# Side-chain changes in a minibinder against a plant glutaredoxin domain

Target, a glutaredoxin domain-containing protein from Pentapetalae: MASSVAINSEPPTSSSSSKAVKELENPYEMVRQMASSNAVVLFSMSGCCMCTVAKRLLFGLGVGPTIIEVDHHSSGPDIQAVLFQISSDGQQPVPAIFVGGKFLGGIETLMACHINGTLVPLLKDAGALWL

Starting binder, 82 residues: GEKRKIAIRAIKAQLALAKRLIKNKKVSKKQKKMLSDLARLLEKIYKILEKRDEDDDDEFYRRIWEIPIILLEVILELINNQ

This is the structural model for those sequences.
């Protein structure tokens, strides 16, 4: 039993097929698993200029994030819904940046952390930067 | 400080550029939406920089100077790639 089971789910869903119509993979768990796959994970969409800004900032710092193109992913709509739900501004699901498996934020948060000098230490703590 | 003022001037120049391009008839509706989003980001960055005190070191200047460069490159790509 993980302490991070989905907020409204019960661990004893004994058989997922007992509710076959909604035998849902927990999309929140799916996103969390993806976000933990690398020290920095960037959820992105094709043609998103804010995602390009995020990529260039991270690459310029020497970080090679795992980039997940949501619009090319088979579970894209579910991923998008989760990202929309966890977004603090509630309006733009991408870019979504995770550092050390924890949600940092979108483009505005990324920029703020960079400007105030907390981004590089956070990246170092997660093992994304070695210097 | 002077470095913060220089960065703010660069951000303002790029915000003005984005606003001019939004009014240009040859810029598509899709590109205008992207430029509007970039303008909003530029405004937010401006507010963050405006609230900060004097830059304490060269690392701060290097951090903030990269921002206008990245944003200008994105604006130009957006217009050129149509």
């Amino acid at each position: 039993m993980a302490s991070s089971v989905a907020i409204n789910s019960e661990p004893p869903t004994s058989s997922s097929s007992s509710k076959a119509v909604k035998e849902l993979e927990n999309p929140y768990e799916m996103v969390r698993q993806m976000a933990s796959s690398n020290a920095v994970v960037l959820f992105s969409m094709s043609g998103c200029c804010m995602c390009t800004v995020a990529k260039r900032l991270l690459f310029g710092l020497g970080v090679g994030p795992t980039i997940i193109e949501v619009d090319h992913h088979s579970s894209g709509p579910d991923i998008q819904a989760v990202l929309f739900q966890i977004s603090s501004d509630g309006q733009q699901p991408v870019p979504a940046i995770f550092v050390g498996g924890k949600f940092l934020g979108g483009i505005e948060t990324l920029m703020a952390c960079h400007i105030n000098g907390t981004l590089v230490p956070l990246l170092k703590d997660a093992g994304a930067l070695w210097l | 400080g002077e470095k913060r003022k220089i960065a703010i001037r660069a951000i303002k120049a790029q915000l003005a550029l984005a606003k001019r391009l939004i009014k240009n008839k040859k810029v598509s509706k899709k590109q205008k939406k992207m430029l509007s989003d970039l303008a909003r980001l530029l405004e937010k960055i401006y507010k963050i920089l405006e609230k900060r005190d004097e830059d304490d070191d060269d690392e701060f200047y290097r951090r903030i100077w990269e921002i206008p460069i990245i944003l200008l490159e994105v604006i130009l790509e957006l217009i050129n790639n149509q």

The site was a largely helical surface of the target, with a hydrophobic patch formed by Cys49, Met50, Val53, Leu57, Ile107, Met111 and Ile115. The target's charged Arg56 and Glu108 flanked this patch, and its His114 lay at one end. The starting binder covered the site with its second and third helices.

All structures and binding outcomes here came from computational prediction, not measurement. Each design was made from and compared with the parent, the best design up to that point.

## 1. I48W + R63Y + I70Q

This combination was expected to reduce affinity sharply. No reliable pose emerged, so only the old contacts could be read. Binder Ile48 had rested on target Ala112 and Ile115, Arg63 had hydrogen-bonded to the backbone of target His114 and Ile115, and Ile70 had covered target Val53, Arg56 and Leu57. Added bulk, lost hydrogen bonds or misplaced polarity could each have contributed.

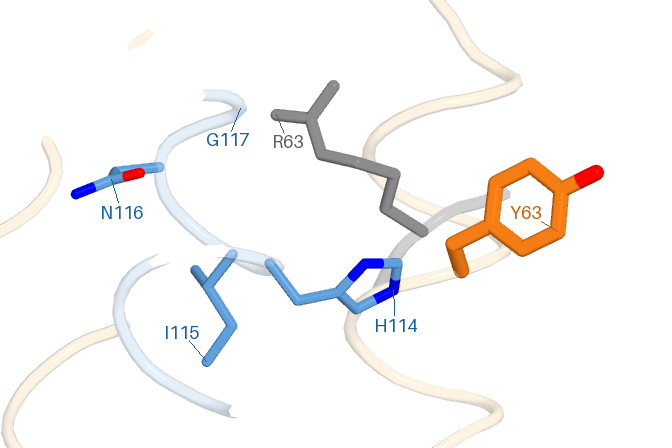
R63Y overlaid on the parent's pose near target His114 and Ile115, with the old side chain gray, the new one orange and target residues blue. Only one of the repeated predictions is pictured each time, with dashes for its possible hydrogen bonds; only those that persist from model to model count as bonds in the text.

## 2. M34Q + D37Y

These helix 2 changes were expected to enhance affinity. Like the methionine before it, binder Gln34 lay against target Cys49, but its amide added a hydrogen bond to that residue's backbone. Binder Asp37 had only grazed target Met50, whereas Tyr37 packed against both Met50 and Gln92. Binder Leu41 also reached target Glu108, and Val74 reached target Cys49. Either change could have helped, and both were carried forward in the new parent.

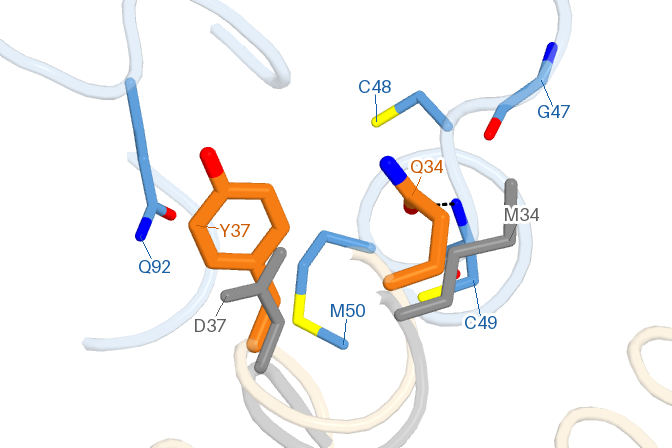
M34Q and D37Y beside target Cys49, Met50 and Gln92.

## 3. S36A + E73Q + L78I

A reduction in affinity was expected here. Binder Gln73 offered target Arg56 a neutral hydrogen bond in place of a salt bridge, probably a weaker pairing. Binder Ile78 newly touched target Cys49, but Cys49 lost its hydrogen bond from Gln34 and its packing with Leu38. Position 36 stayed clear of the target.

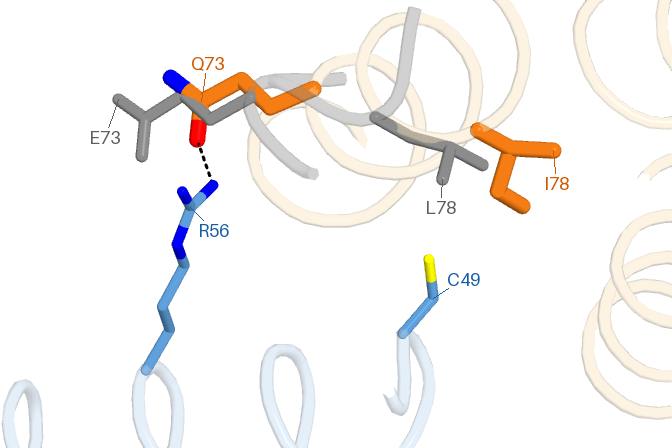
E73Q and L78I with target Arg56 and Cys49.

## 4. R52E + I70Q

Affinity was expected to fall steeply, and the complex could not be modelled confidently. Binder Arg52, in a loop, had only brushed target Ile115, while Ile70 had sat on the hydrophobic patch. I70Q was shared with design 1, suggesting that a polar amide fitted poorly beside target Val53 and Leu57, although it was never tested alone.

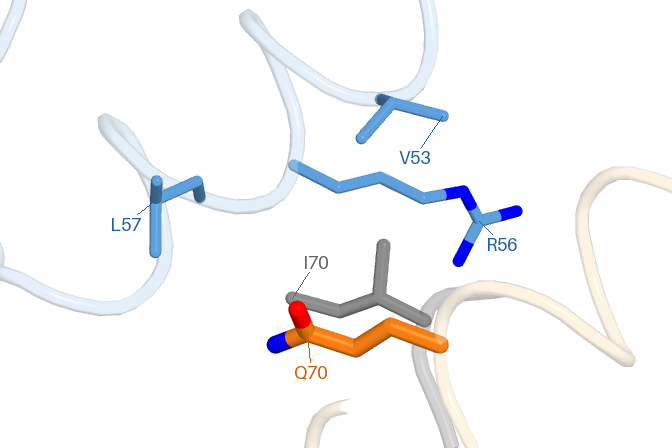
I70Q beside target Val53, Arg56 and Leu57.

## 5. A7I + K26R + K44V

Together these changes were expected to enhance affinity. Binder positions 7 and 26 had no stable contact with the target before or after. Val44 kept the packing against target Glu108 but gave up the salt bridge of Lys44, while binder Arg40 paired with that glutamate in this design. The lysine's charge may therefore have been dispensable, but the contacts did not explain the gain. This design became the parent.

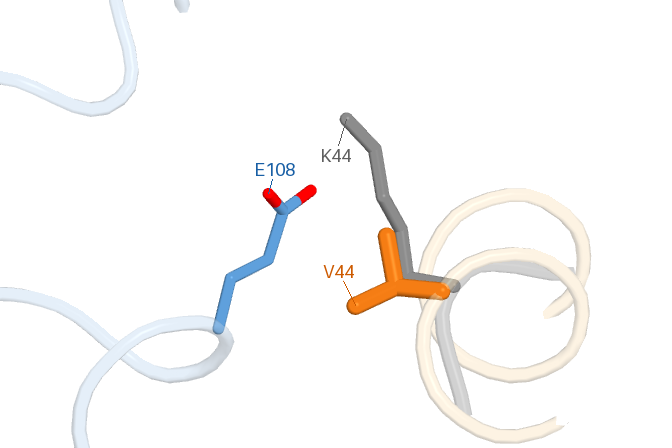
K44V next to target Glu108.

## 6. Q34T + E77Q

This pair was expected to reduce affinity. Binder Thr34 still touched target Cys49 but made no hydrogen bond to its backbone, perhaps being too short. In helix 3, Gln77 lost the salt bridge to target Arg56. Binder Leu38 also left target Cys49, and Val74 left target Thr52. New contacts, from binder Arg40 to target Asp89 and from Leu78 to Cys49, apparently did not compensate.

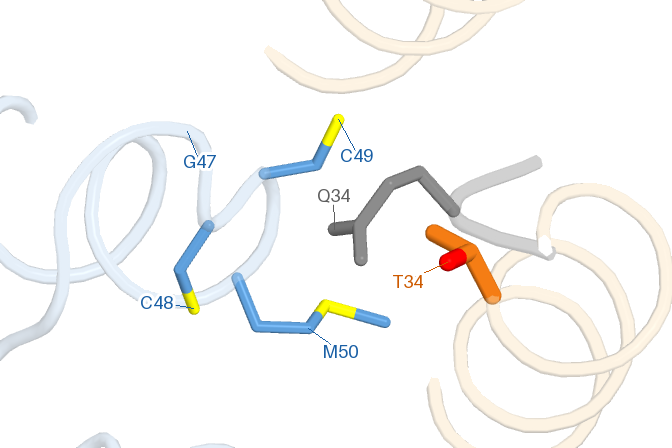
Q34T near target Gly47, Cys48, Cys49 and Met50.

## 7. R40D + L71Y

Lower affinity was expected for this design. Binder Asp40 lost the salt bridge that arginine had made with target Glu108, leaving an acid where a base had suited the target. Binder Tyr71 packed on target Val53 as leucine had. The lost charge pair was the visible explanation, though the larger ring might also have fitted less well.

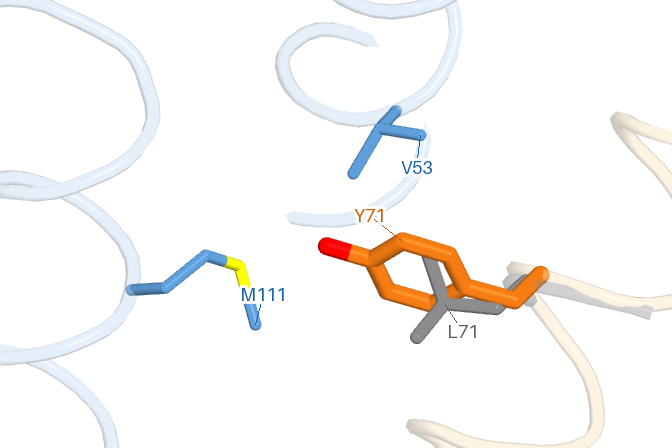
L71Y with target Val53 and Met111.

## 8. Q34I + L38I

These changes were expected to reduce affinity substantially. Binder Ile34 touched target Cys49 but had no side-chain group for hydrogen bonding, and Ile38 kept target Met50 while losing Cys49. Binder Leu41 came off target Met50 and Ile107, and Tyr37 moved from target Gln92 to Ile107 and Glu108. Branching close to the backbone may have altered how helix 2 sat on the site.

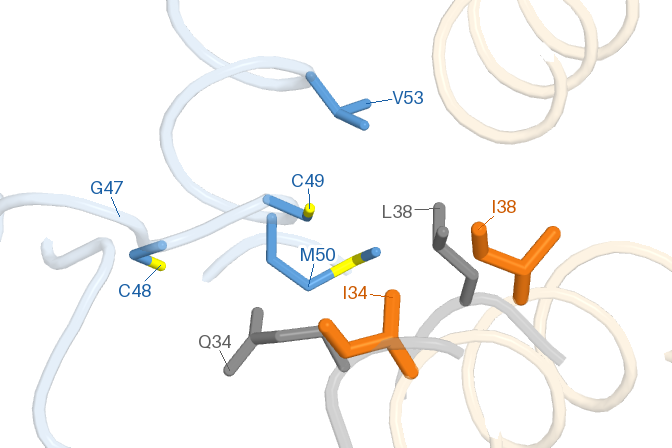
Q34I and L38I near target Cys49, Met50 and Val53.

## 9. I45M + E77M

The two methionines were expected to lower affinity. Binder Ile45 had spanned target Met111 and Ile115, but the more flexible Met45 held only Met111. Binder Met77 merely skimmed target Thr52 and Arg56 and could form no salt bridge. Either loss might have accounted for the result.

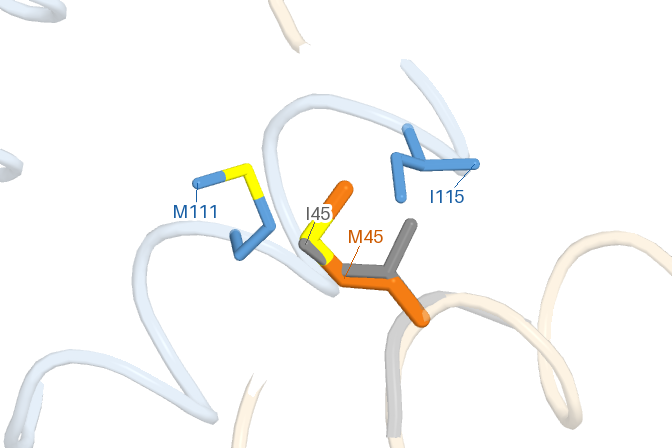
I45M beside target Met111 and Ile115.

## 10. K12N + Y37K + I67L

Affinity was expected to decrease with this set. Binder Lys37 touched target Met50 and hydrogen-bonded to Gln92, but lacked tyrosine's broad packing face. Binder Leu67 retained the contacts with target Met111, His114 and Ile115, and position 12 remained outside the interface. Binder Leu41 lost target Glu108 while Phe60 gained target Ile115. No single cause stood out.

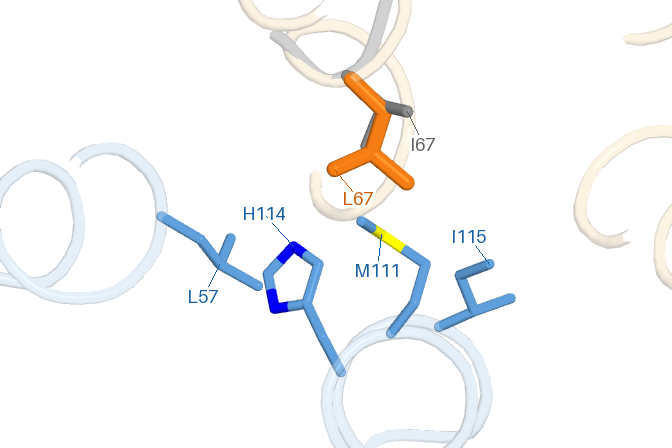
I67L among target Leu57, Met111, His114 and Ile115.

## 11. Q34F + E73K

A large reduction in affinity was expected. Binder Phe34 packed against target Gly47 and Cys49 but gave up the backbone hydrogen bond. Binder Lys73 put a positive charge beside target Arg56, where glutamate had formed a salt bridge. Replacing attraction with repulsion plausibly added to the cost.

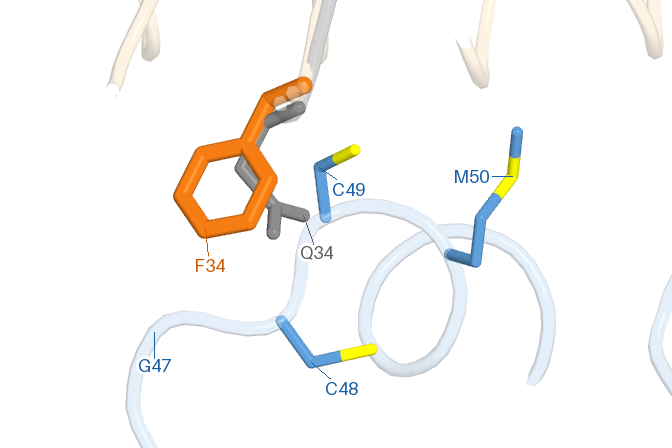
Q34F near target Gly47 and Cys49.

## 12. Y37F + R63E + I70L

This design was expected to have reduced affinity. Binder Phe37 kept tyrosine's partners, and Leu70 added target Leu57 to Val53 and Arg56. Binder Glu63, however, lost arginine's hydrogen bonds and scarcely reached target His114, probably because a carboxylate cannot donate to backbone carbonyls. Binder Glu73 also lost its bridge to target Arg56, and Val74 left target Cys49 and Thr52, although Phe60 gained target Ile115.

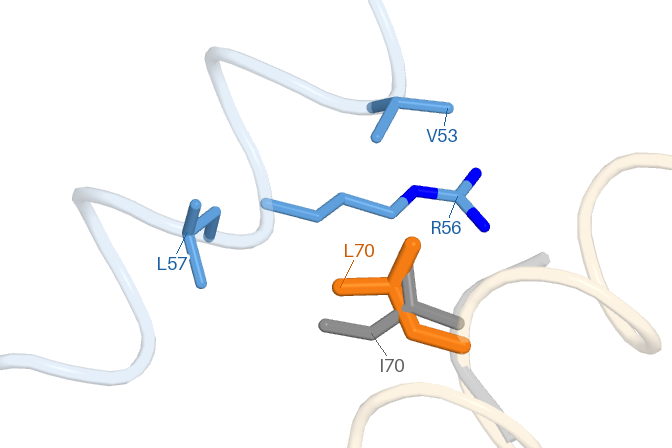
I70L with target Val53, Arg56 and Leu57.

## 13. L38F + I70G

These changes were expected to cut affinity heavily. Binder Phe38 kept target Met50 but lost Cys49. Gly70, with no side chain, lost target Val53 and hardly touched Arg56, and glycine also tends to destabilize helices. Helix 2 picked up contacts with target Gly47, Asp89 and Ile107, which apparently could not replace the lost packing.

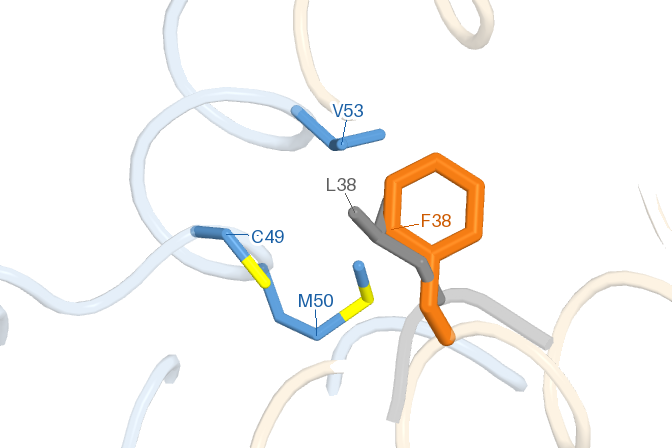
L38F near target Cys49, Met50 and Val53.

## 14. L38K + E77A

Affinity was expected to drop markedly, and no dependable pose was obtained. Binder Leu38 had packed against target Cys49 and Met50, a nonpolar setting where a charged lysine would probably be costly to bury. Binder Ala77 also removed a carboxylate that had paired with target Arg56.

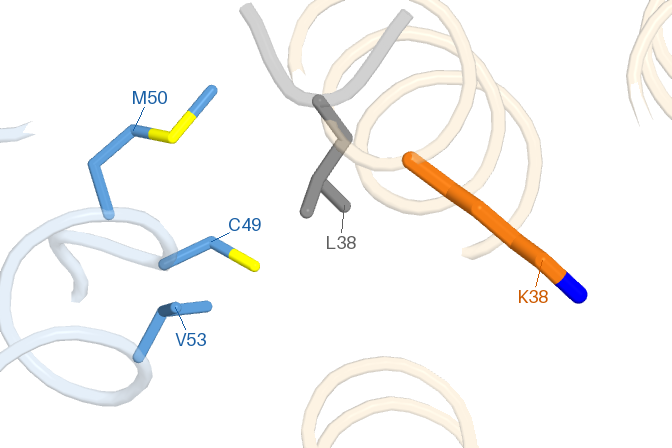
L38K beside target Cys49, Met50 and Val53.

## 15. I67L + L71R + E77D

These helix 3 changes were expected to reduce affinity greatly. Binder Leu67 kept its partners, and Asp77 preserved the salt bridge to target Arg56. Binder Arg71 lost target Val53, suggesting that a long, charged side chain did not suit this hydrophobic spot. Helix 2 contacts also rearranged, with Leu38, Leu41 and Val44 each losing packing while Gln34 and Tyr37 found new partners.

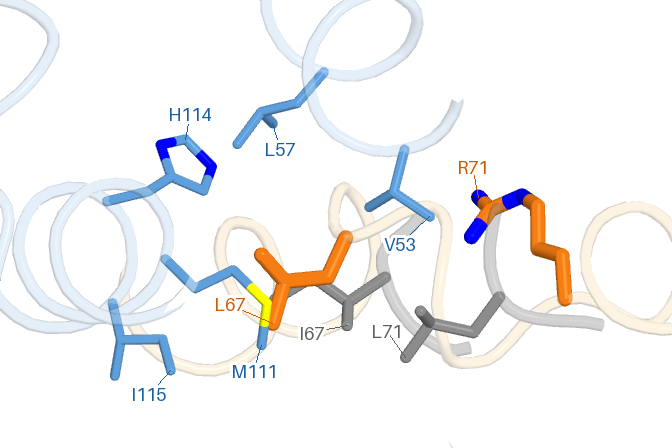
I67L and L71R with target Val53, Leu57, Met111, His114 and Ile115.

## 16. N24D + D56K + I67L

Weaker affinity was expected from this combination. Binder positions 24 and 56 lay in loops with no lasting target contact. Leu67 again touched target Met111, His114 and Ile115, but nearby binder Ile70 lost target Val53. Every design containing I67L fared worse, hinting that side-chain shape mattered there, though effects of the loop changes could not be excluded.

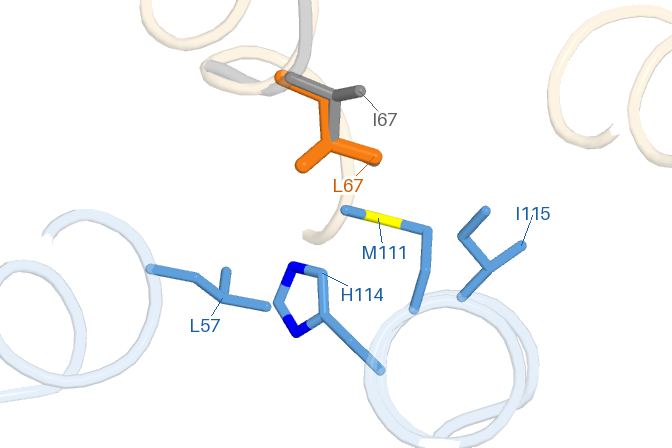
I67L near target Leu57, Met111, His114 and Ile115.

## 17. I67W + E77K

Affinity was expected to stay essentially unchanged, and the parent was retained. Binder Trp67 kept target Met111 but traded His114 and Ile115 for Val53, Arg56 and Leu57. Binder Lys77 lost the bridge to target Arg56, and Leu38, Ile48 and Ile70 each lost some packing. The indole's contacts, with new ones from binder Gln34 and Tyr37, may have offset these losses. The Glu77 bridge was evidently not indispensable.

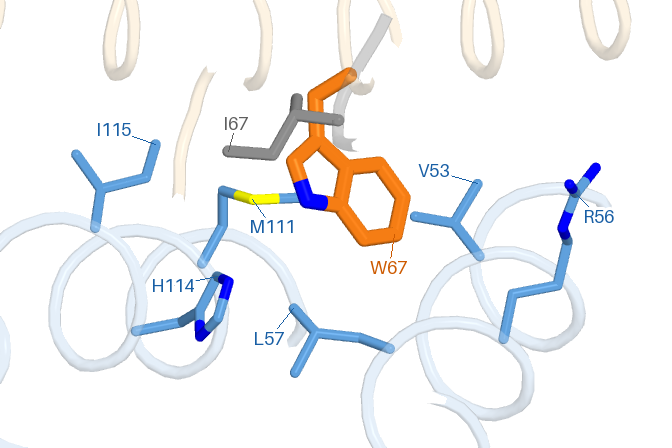
I67W among target Val53, Arg56, Leu57, Met111, His114 and Ile115.

## 18. L38H + R63W + E73Y

The three aromatic replacements were expected to reduce affinity severely, and the pose was too uncertain to interpret. They removed the binder's leucine from target Cys49 and Met50, its arginine from the backbone of target His114 and Ile115, and a glutamate from target Arg56. Their individual effects could not be separated.

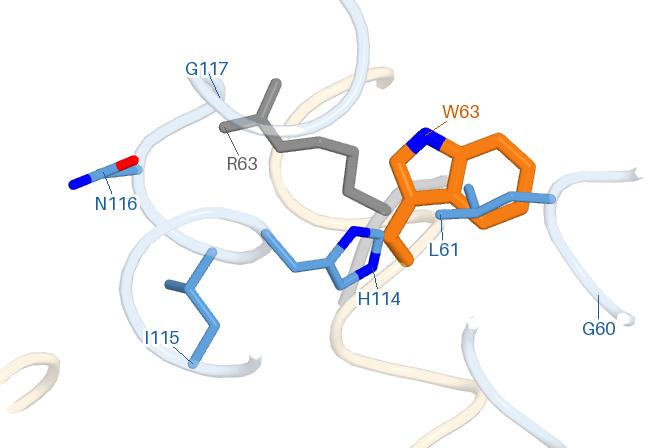
R63W overlaid on the parent's pose near target His114, Ile115, Asn116 and Gly117.

## 19. L41I + L71Q

A pronounced loss of affinity was expected. Binder Ile41 held target Met50 and Ile107 but lost Glu108, and polar Gln71 made only slight contact with target Val53. Binder Leu38 left target Met50, and Ile45 left target Met111. Binder Phe60, Glu66 and Leu78 gained contacts at the margins, which seemingly mattered less than packing at the centre.

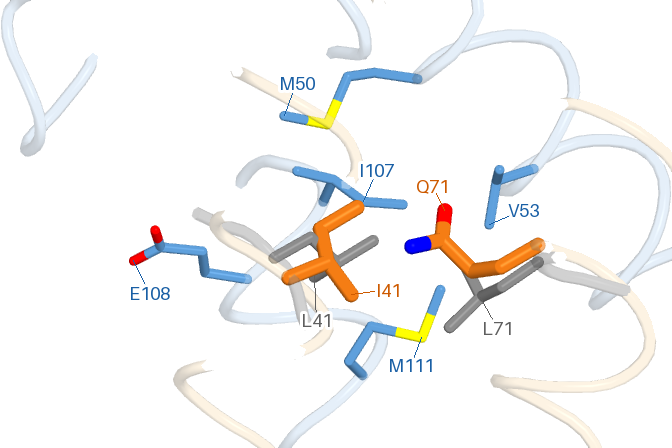
L41I and L71Q with target Met50, Val53, Ile107, Glu108 and Met111.

## What the predictions favored against this target

Design 5 was the best overall, carrying A7I + K26R + M34Q + D37Y + K44V. Its interface was modelled confidently, and it was expected to have higher affinity than the starting binder.

Final binder: GEKRKIIIRAIKAQLALAKRLIKNKRVSKKQKKQLSYLARLLEVIYKILEKRDEDDDDEFYRRIWEIPIILLEVILELINNQ

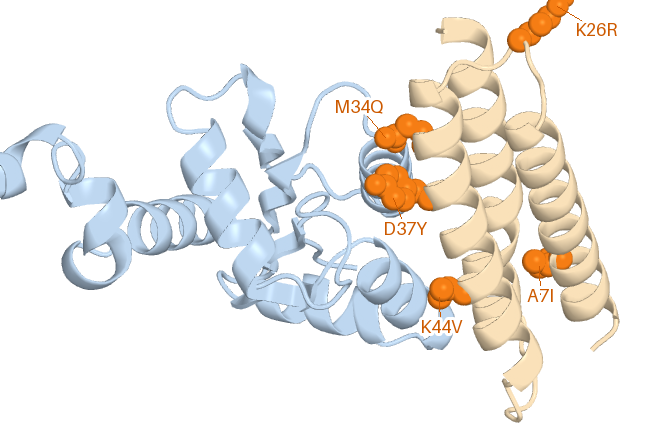
The final complex, with the target pale blue, the binder pale orange and side chains that differ from the start as orange spheres.

Because changes always came in groups, the preferences at individual positions remained inferences. The predictions favored an aliphatic centre, with binder Leu38 and Leu41 around target Met50, Ile45, Ile48, Ile64 and Ile67 along the target helix bearing Met111 and Ile115, and Ile70, Leu71 and Val74 over target Val53.

At the rim, they favored an amide at binder position 34 that could reach the backbone of target Cys49, and tyrosine at 37 against target Met50 and Gln92. Binder Arg63 suited the backbone at target His114 and Ile115, and Arg40 suited target Glu108, with valine sufficient at 44. Target Arg56 was best met by glutamate at binder position 73, supported by the more replaceable Glu77.

The predictions argued against polar or charged residues at binder positions 38, 70 and 71, glycine at 70, a positive charge at 73, and the loss of Arg63. Even swaps between leucine and isoleucine at 38, 41, 67 and 70 appeared only in designs with lower predicted affinity, so the centre seemed to need the right shape as well as hydrophobicity.